Q: What chemical problem does phosphotransferase system component IIA from Halobacteria pose for a binder?

A: The site mixes nonpolar side chains with acidic, basic and polar ones, across helices, strands and loops. A binder has to cover the greasy parts without burying charges unpaired. All structures and binding effects here are model predictions, and experiments might show otherwise.

Q: The target sequence is: MQTESLELTGETDEAVLTELGAYAYDQGWADKSYADALLAREADYPTGLDIPTMGFGIAIPHADPDHVTEQAVLLGLPPAGESIAFRSMDNPDERVDAEVVVLLLVTDTDGYSSFLSNLAKLFQAEEFAELTKRRDADGLLDLVVERCVDFDG

The starting design, a 92-residue helical minibinder, is: MRSRREERREERELAERLLEIIRRFRRVFKYSPEADDEELDEVLKQMRRFFEEFKEEVPEFESEELRRLFKEFAELRAKMKLKVHFRRFRRR

Computed backbone of the complex, before any changes:
Amino acid sequence: MQTESLELTGETDEAVLTELGAYAYDQGWADKSYADALLAREADYPTGLDIPTMGFGIAIPHADPDHVTEQAVLLGLPPAGESIAFRSMDNPDERVDAEVVVLLLVTDTDGYSSFLSNLAKLFQAEEFAELTKRRDADGLLDLVVERCVDFDG
Amino acid sequence: MRSRREERREERELAERLLEIIRRFRRVFKYSPEADDEELDEVLKQMRRFFEEFKEEVPEFESEELRRLFKEFAELRAKMKLKVHFRRFRRR
């Protein structure tokens, strides 16, 4: 599984999804239509998730595995003090201010359940929130690898 | 203006209720591989109702146990939401 980060320049969820999808294509992780697939999927199934226990928000965009050739986690980080508004996974009429955008490039949904469970737990961790607020990209990548990729629990 | 005694009693009652809800939804999560999408969507609606209720009833957590239990419920809810969100690819 590949893990990378990208400093985001887009100011909207659509701009950010296009930016992340283009990066994934340039890396050879996804096909050229992946960004459009992300936009379509987000429109139908919003991924904004508030973490009230830690006082921040995230987004977890993903699209059809048919577009994906490499499993990866791409962390999109807006500049410090900024966030990207995504529609809420709970209620599409609500917005979540995402301080990190976690792009999930999935090739196969079978056997992905353990990774997702570990990721959900990681989002509730103080370490994740602190690293996000500092925009510590390397620290975040290390934590994802340690807690979600290499973790056998 | 509630007394400290009333606040402690209320927080203990909330903690007991939240623990019961967590046990209920941990069982649902354990059997969720066998549930269809419509069943899981209904579960998520129920979890959301409880989450919103607790968020409004405990605006300032003074009990360490209550804060811990609410975090456990939030983790369980996040796991379920991600699971349902990703299953929608398998049902095409």
């Amino acid at each position: 599984m590949q893990t990378e980060s990208l400093e985001l320049t887009g100011e909207t969820d659509e701009a950010v999804l296009t930016e992340l999808g283009a990066y994934a294509y340039d890396q050879g992780w996804a096909d050229k239509s992946y960004a459009d697939a992300l936009l379509a999927r987000e429109a139908d199934y919003p991924t904004g998730l508030d973490i009230p226990t830690m006082g921040f928000g995230i987004a977890i965009p993903h699209a059809d595995p048919d577009h994906v050739t490499e499993q990866a986690v791409l962390l999109g980080l807006p500049p410090a003090g900024e966030s990207i508004a995504f529609r809420s996974m709970d209620n599409p009429d609500e917005r979540v201010d995402a301080e990190v955008v976690v792009l999930l490039l999935v090739t196969d949904t079978d056997g992905y359940s353990s990774f997702l469970s570990n990721l959900a737990k990681l989002f509730q961790a103080e370490e994740f929130a602190e690293l996000t607020k500092r925009r510590d990209a390397d620290g975040l990548l290390d934590l994802v690898v340690e807690r979600c990729v290499d973790f056998d629990g | 203006m509630r007394s400290r005694r009333e606040e402690r009693r209320e927080e203990r009652e909330l903690a007991e209720r939240l623990l019961e809800i967590i046990r209920r939804f941990r069982r649902v999560f354990k059997y969720s591989p066998e549930a269809d999408d419509e069943e899981l969507d209904e579960v998520l609606k129920q979890m959301r109702r409880f989450f919103e209720e607790f968020k409004e009833e405990v605006p300032e957590f003074e009990s360490e146990e209550l804060r811990r239990l609410f975090k456990e419920f939030a983790e369980l809810r996040a796991k379920m939401k991600l699971k349902v969100h990703f299953r929608r690819f398998r049902r095409r």

What happens with the binder replacements K to Q at position 71 and F to S at position 86?

A: The mutant is predicted to bind worse and is not carried forward. On the binder's third helix, K71 hydrogen-bonds to the backbone of target Q124, and F86 rests against target H62, L104, V106, Y112 and L116. Serine probably cannot fill that largely nonpolar patch, but the mutant cannot be placed reliably and neither replacement is isolated.

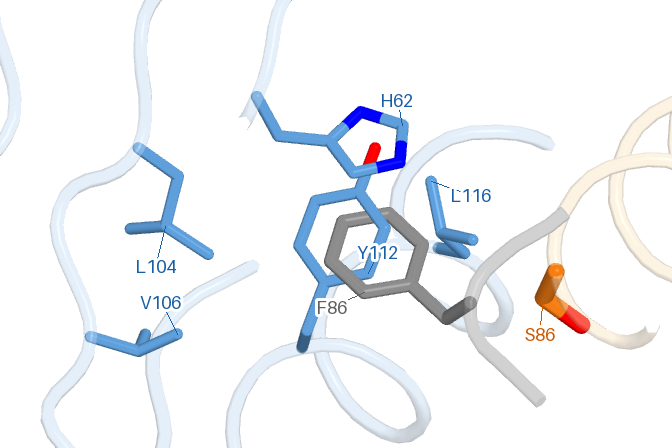
F to S at position 86 near target H62, Y112 and L116, with the old side chain gray, the new one orange and target residues blue. Each close-up shows one of several predicted models, with close polar atoms joined by dashes; the discussion ignores those that don't recur across predictions.

Q: What about E to D at position 72 and F to V at position 89?

A: This is a far better predicted binder and becomes the best design so far. Position 72 has no lasting target contact either way. Near the end of the third helix, F89 spreads over target R41, H62 to P65 and T109, whereas V89 meets R41, Y45 and H62. A compact side chain may seat the helix better, though the two replacements share the credit.

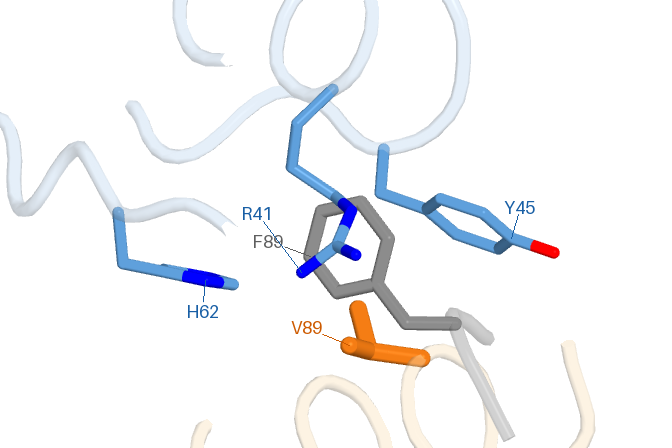
F to V at position 89 by target R41, Y45 and H62, with the old binder overlaid on the new pose.

Q: Next, K to F at position 55 and A to S at position 74?

A: The mutant is predicted to bind much more weakly. Binder K55, on the second helix, has no regular partner, and A74 only grazes target T53 and Q124. No dependable pose emerges, and these sparse contacts do not explain the drop.

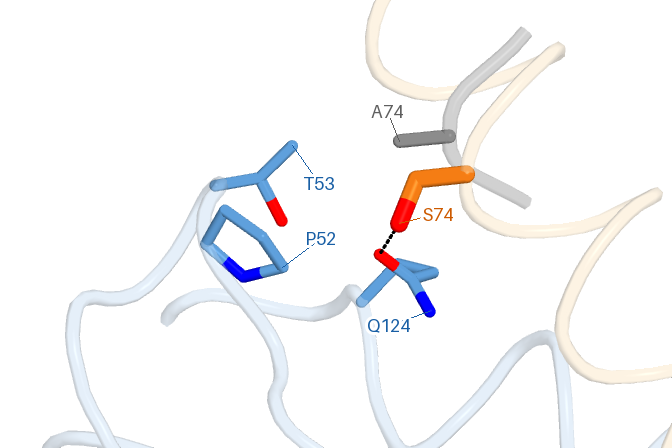
A to S at position 74 near target P52, T53 and Q124.

Q: And R to Y at position 67, K to R at position 71 and E to D at position 75?

A: That gives a much poorer predicted binder. Binder R67 has no stable contact, K71 hydrogen-bonds to target Q124, and E75 lies against target K121 and Q124. The shorter aspartate might not reach as far, but with the mutant's placement uncertain, that is a guess.

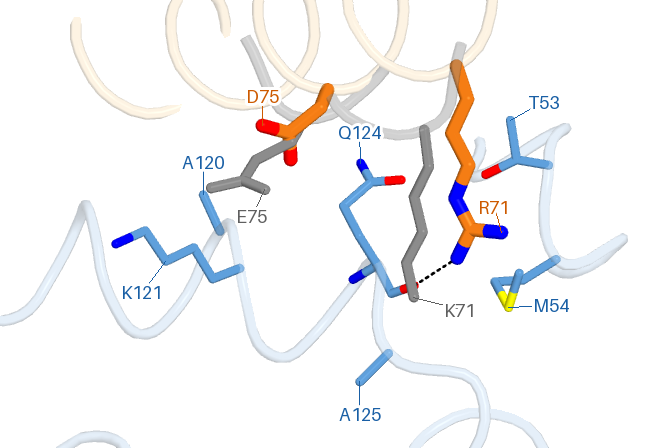
K to R at position 71 and E to D at position 75 near target K121 and Q124.

Q: How do R to Q at position 48 and R to Y at position 92 fare?

A: They are predicted to bind far worse. On the binder's second helix, R48 hydrogen-bonds to target N91 and forms a salt bridge with E94; neutral glutamine keeps only the hydrogen bond of those. At the binder's tip, R92 hydrogen-bonds to target Y45, while Y92 just brushes target D64. Either loss could matter.

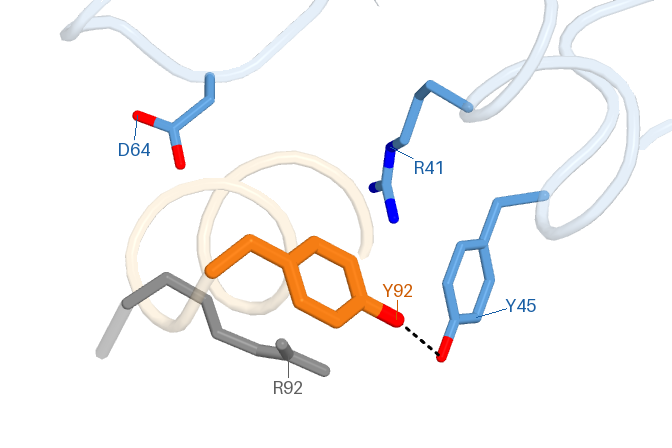
R to Y at position 92 near target R41, Y45 and D64, with the old binder overlaid on the new pose.

Q: Take R to K at position 48, A to F at position 78 and F to R at position 86.

A: This mutant is a poorer predicted binder. Binder F78 gains nonpolar contacts, including target L49, I51 and F123, but K48 loses arginine's hold on target N91 and E94. R86 hydrogen-bonds to target S113, yet leaves H62 and puts a charge beside L116. Those costs may outweigh the added packing.

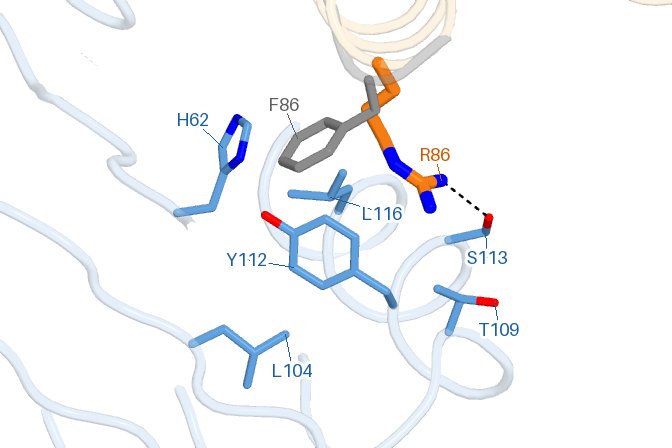
F to R at position 86 among target H62, Y112, S113 and L116.

Q: What of R to E at position 67, K to L at position 81 and F to G at position 86?

A: It is predicted to bind more weakly. Binder position 67 still has no steady partner. L81 lies against target M89 and D90 but gives up lysine's salt bridges to D50 and D90. Glycine at 86 removes the ring that covers target H62 and L116 and tends to destabilize helices, making it a plausible cause.

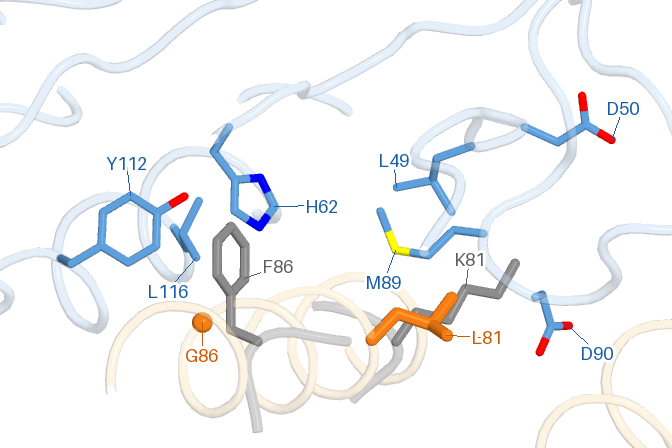
K to L at position 81 and F to G at position 86 near target M89, D90, H62 and L116.

Q: Now L to Q at position 44, K to R at position 79 and L to K at position 82?

A: The result is a far poorer predicted binder. Binder L44 hardly reaches target D90, K79 lies along target S117, and L82 sits against target M89 and A120. Lysine at 82 would bring a charge into nonpolar surroundings, a likely penalty, although the mutant has no trustworthy pose to confirm it.

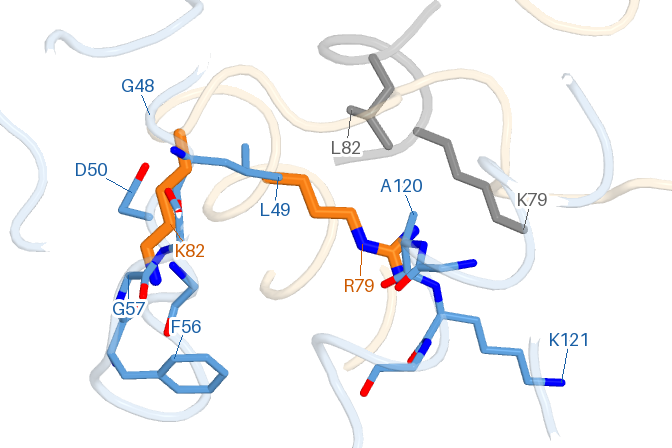
L to K at position 82 and K to R at position 79 near target L49, I51 and A120, with the mutant overlaid on the earlier pose.

Q: And F to L at position 70, K to I at position 81 and L to M at position 82?

A: This mutant is predicted to bind more tightly, and all three replacements are kept. Binder L70 touches target T53, as phenylalanine does. I81 trades lysine's salt bridges for packing against target L49, M89 and D90, while binder R48 now pairs with D90. Flexible M82 leaves target M89 and reaches L49, I60 and L116 as well as A120. Fuller nonpolar packing may explain the joint gain.

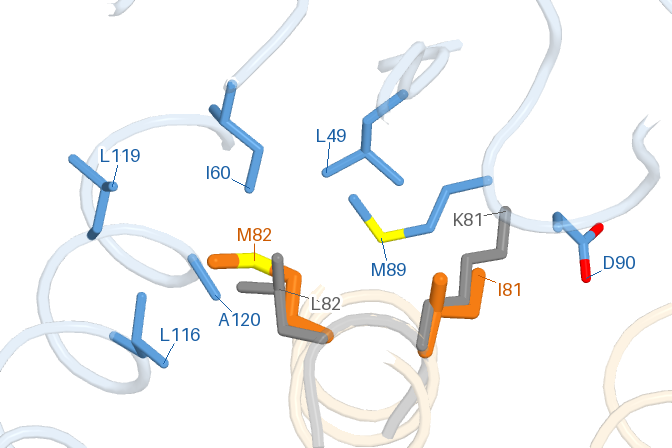
L to M at position 82 and K to I at position 81 among target L49, I60, M89, L116 and A120.

Q: What follows from R to I at position 48 and I to Y at position 81?

A: The mutant is predicted to bind much worse. Binder I48 touches target D90 but cannot form arginine's salt bridges to D90 and E94. Bulky Y81 meets target T47 and M89, leaving L49 and D90. The binder shifts, bringing its own E52 near target D90, where like charges may repel.

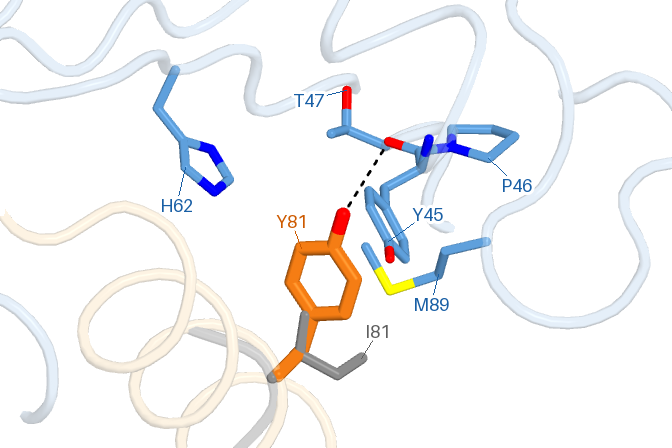
I to Y at position 81 near target Y45, T47 and M89, with the old binder overlaid on the new pose.

Q: How about R to H at position 48, H to R at position 85 and F to V at position 86?

A: It too is a much poorer predicted binder. Binder H48 lacks the salt bridges. H85 fits against target Y45 and M89 and hydrogen-bonds to H62, whereas R85 swaps these for a backbone hydrogen bond with target R41. The smaller V86 keeps target H62 and L116 but loses I60 and Y112. Any of these could contribute.

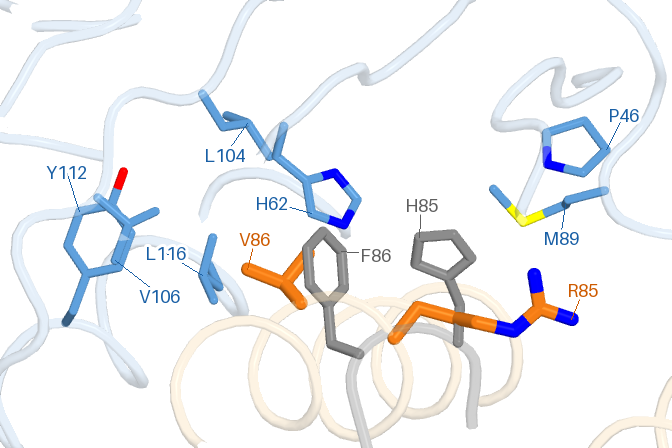
F to V at position 86 and H to R at position 85 near target H62, M89, Y112 and L116.

Q: Consider K to R at position 71, A to S at position 74 and A to V at position 78.

A: This combination is predicted to bind better and becomes the best design so far. Binder R71 adds target M54 to its Q124 contact, the S74 hydroxyl hydrogen-bonds to Q124, and V78 settles onto target A120, which alanine scarcely reaches. R71 and S74 each appear in an earlier, much poorer predicted binder, so their effect may depend on the accompanying residues.

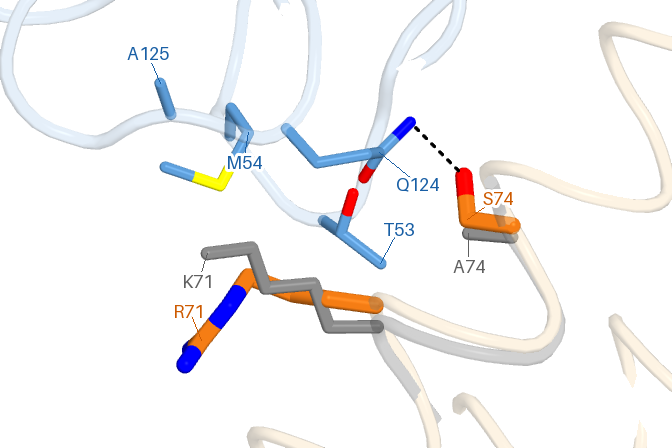
K to R at position 71 and A to S at position 74 near target T53, M54 and Q124.

Q: What about E to R at position 52 and R to H at position 77?

A: The mutant is predicted to bind about as well, so the best design so far stands. Binder position 52 makes no lasting contact with either charge. H77 only skims target D90, losing arginine's salt bridge. Binder R48 gains a hydrogen bond to that residue's backbone, which might compensate.

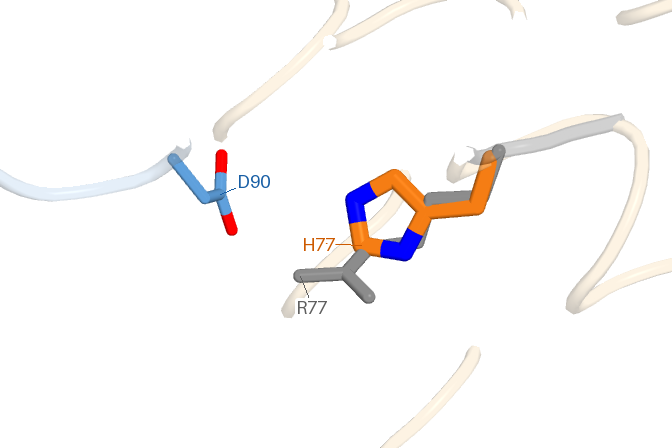
R to H at position 77 beside target D90.

Q: And E to D at position 62, again with R to H at position 77?

A: Predicted binding is again essentially unchanged, and neither replacement is kept. Binder position 62 lies in a loop without steady target contact. The salt bridge from 77 to target D90 disappears once more, suggesting that it is dispensable, perhaps because binder R48 also pairs with D90.

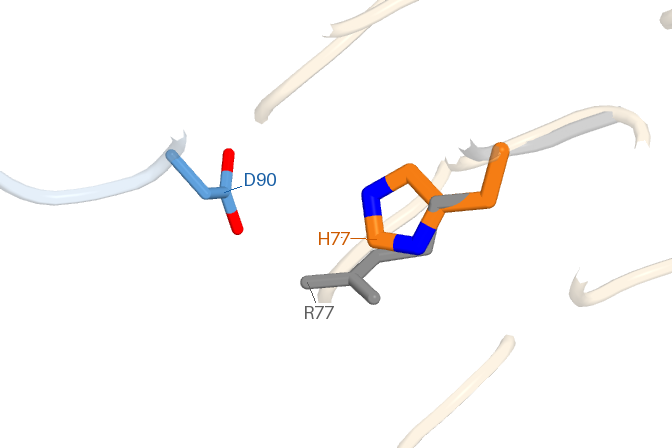
R to H at position 77 next to target D90.

Q: Next, R to Q at position 48 and E to Y at position 75?

A: This is a poorer predicted binder. Binder Y75 extends glutamate's contact with target K121 to A120 and Q124, but removes a negative charge beside that lysine. Q48 forfeits the salt bridges to target D90 and E94, which the wider packing may not repay.

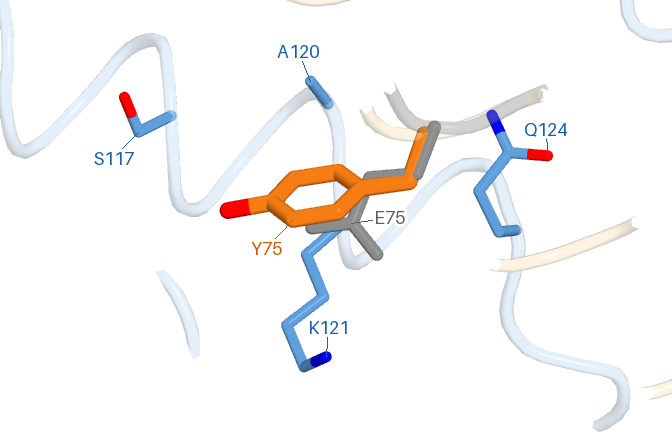
E to Y at position 75 near target A120, K121 and Q124.

Q: What do R to H at position 48 and E to V at position 75 do?

A: The mutant is predicted to bind more weakly. Binder V75 touches target K121 and Q124, and R71 gains a salt bridge to target E126, but H48 loses hold of the target. Losing R48 is again a likely cause, though the acid at 75 goes too.

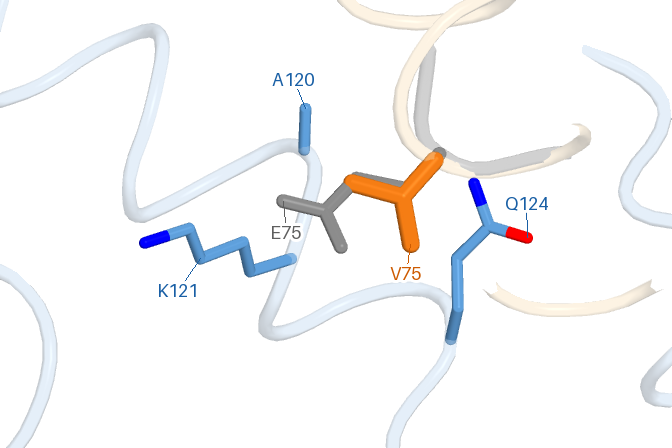
E to V at position 75 near target A120, K121 and Q124.

Q: And K to F at position 55 with R to L at position 90?

A: It is predicted to bind about equally well and is not adopted. Binder F55 rests on target P52, as lysine does. L90 gains a contact with target P65, while binder F86 loses target Y112 and V89 loses target H62, so gains and losses may cancel.

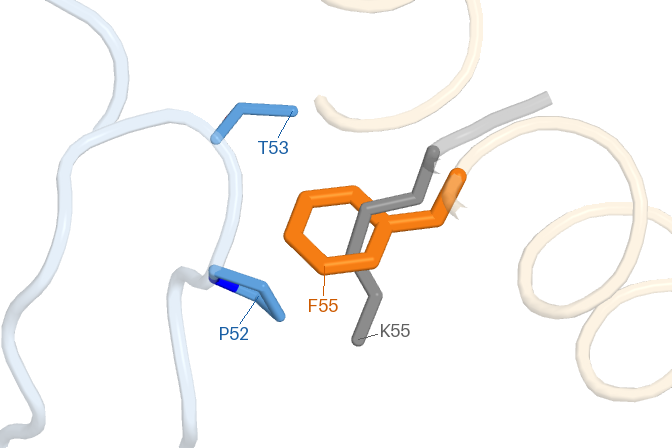
K to F at position 55 beside target P52 and T53.

Q: Which design is best overall?

A: The one carrying L70, R71, D72, S74, V78, I81, M82 and V89. It is predicted to bind far better than the start, with a confidently modelled interface. Its sequence is: MRSRREERREERELAERLLEIIRRFRRVFKYSPEADDEELDEVLKQMRRFFEEFKEEVPEFESEELRRLLRDFSELRVKMIMKVHFRRVRRR

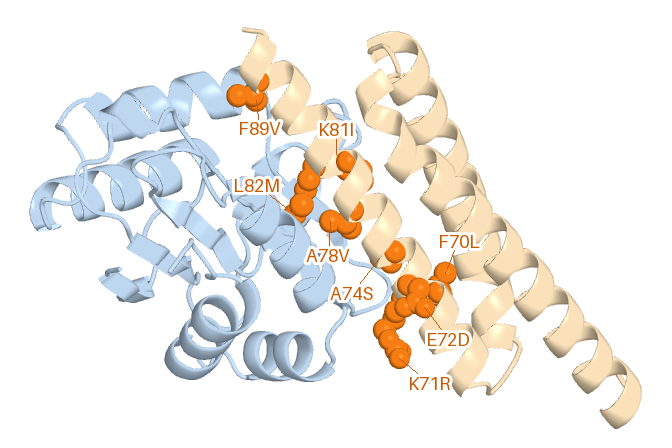
The final complex, with the target pale blue, the binder pale orange and side chains that differ from the start as orange spheres.

Q: So what does this target want from a binder?

A: The predictions favor a helix with a mostly nonpolar face, though no replacement appears alone, so each preference is an inference. Binder V78, I81 and M82 cover target A120, M89, I60 and L116. H85, aromatic F86 and compact V89 surround target H62, reaching Y45, Y112 and L116 between them. At the other end, L70 meets target T53, while R71 and small, polar S74 engage Q124. From the second helix, R48 pairs with target D90 and E94.

The predictions argue against replacing R48 or F86, since every mutant doing so is predicted to bind worse. They also caution, less firmly, against a charge at 82, tyrosine at 81, and replacing E75 or H85. Positions 52, 62, 77 and 90 look more forgiving.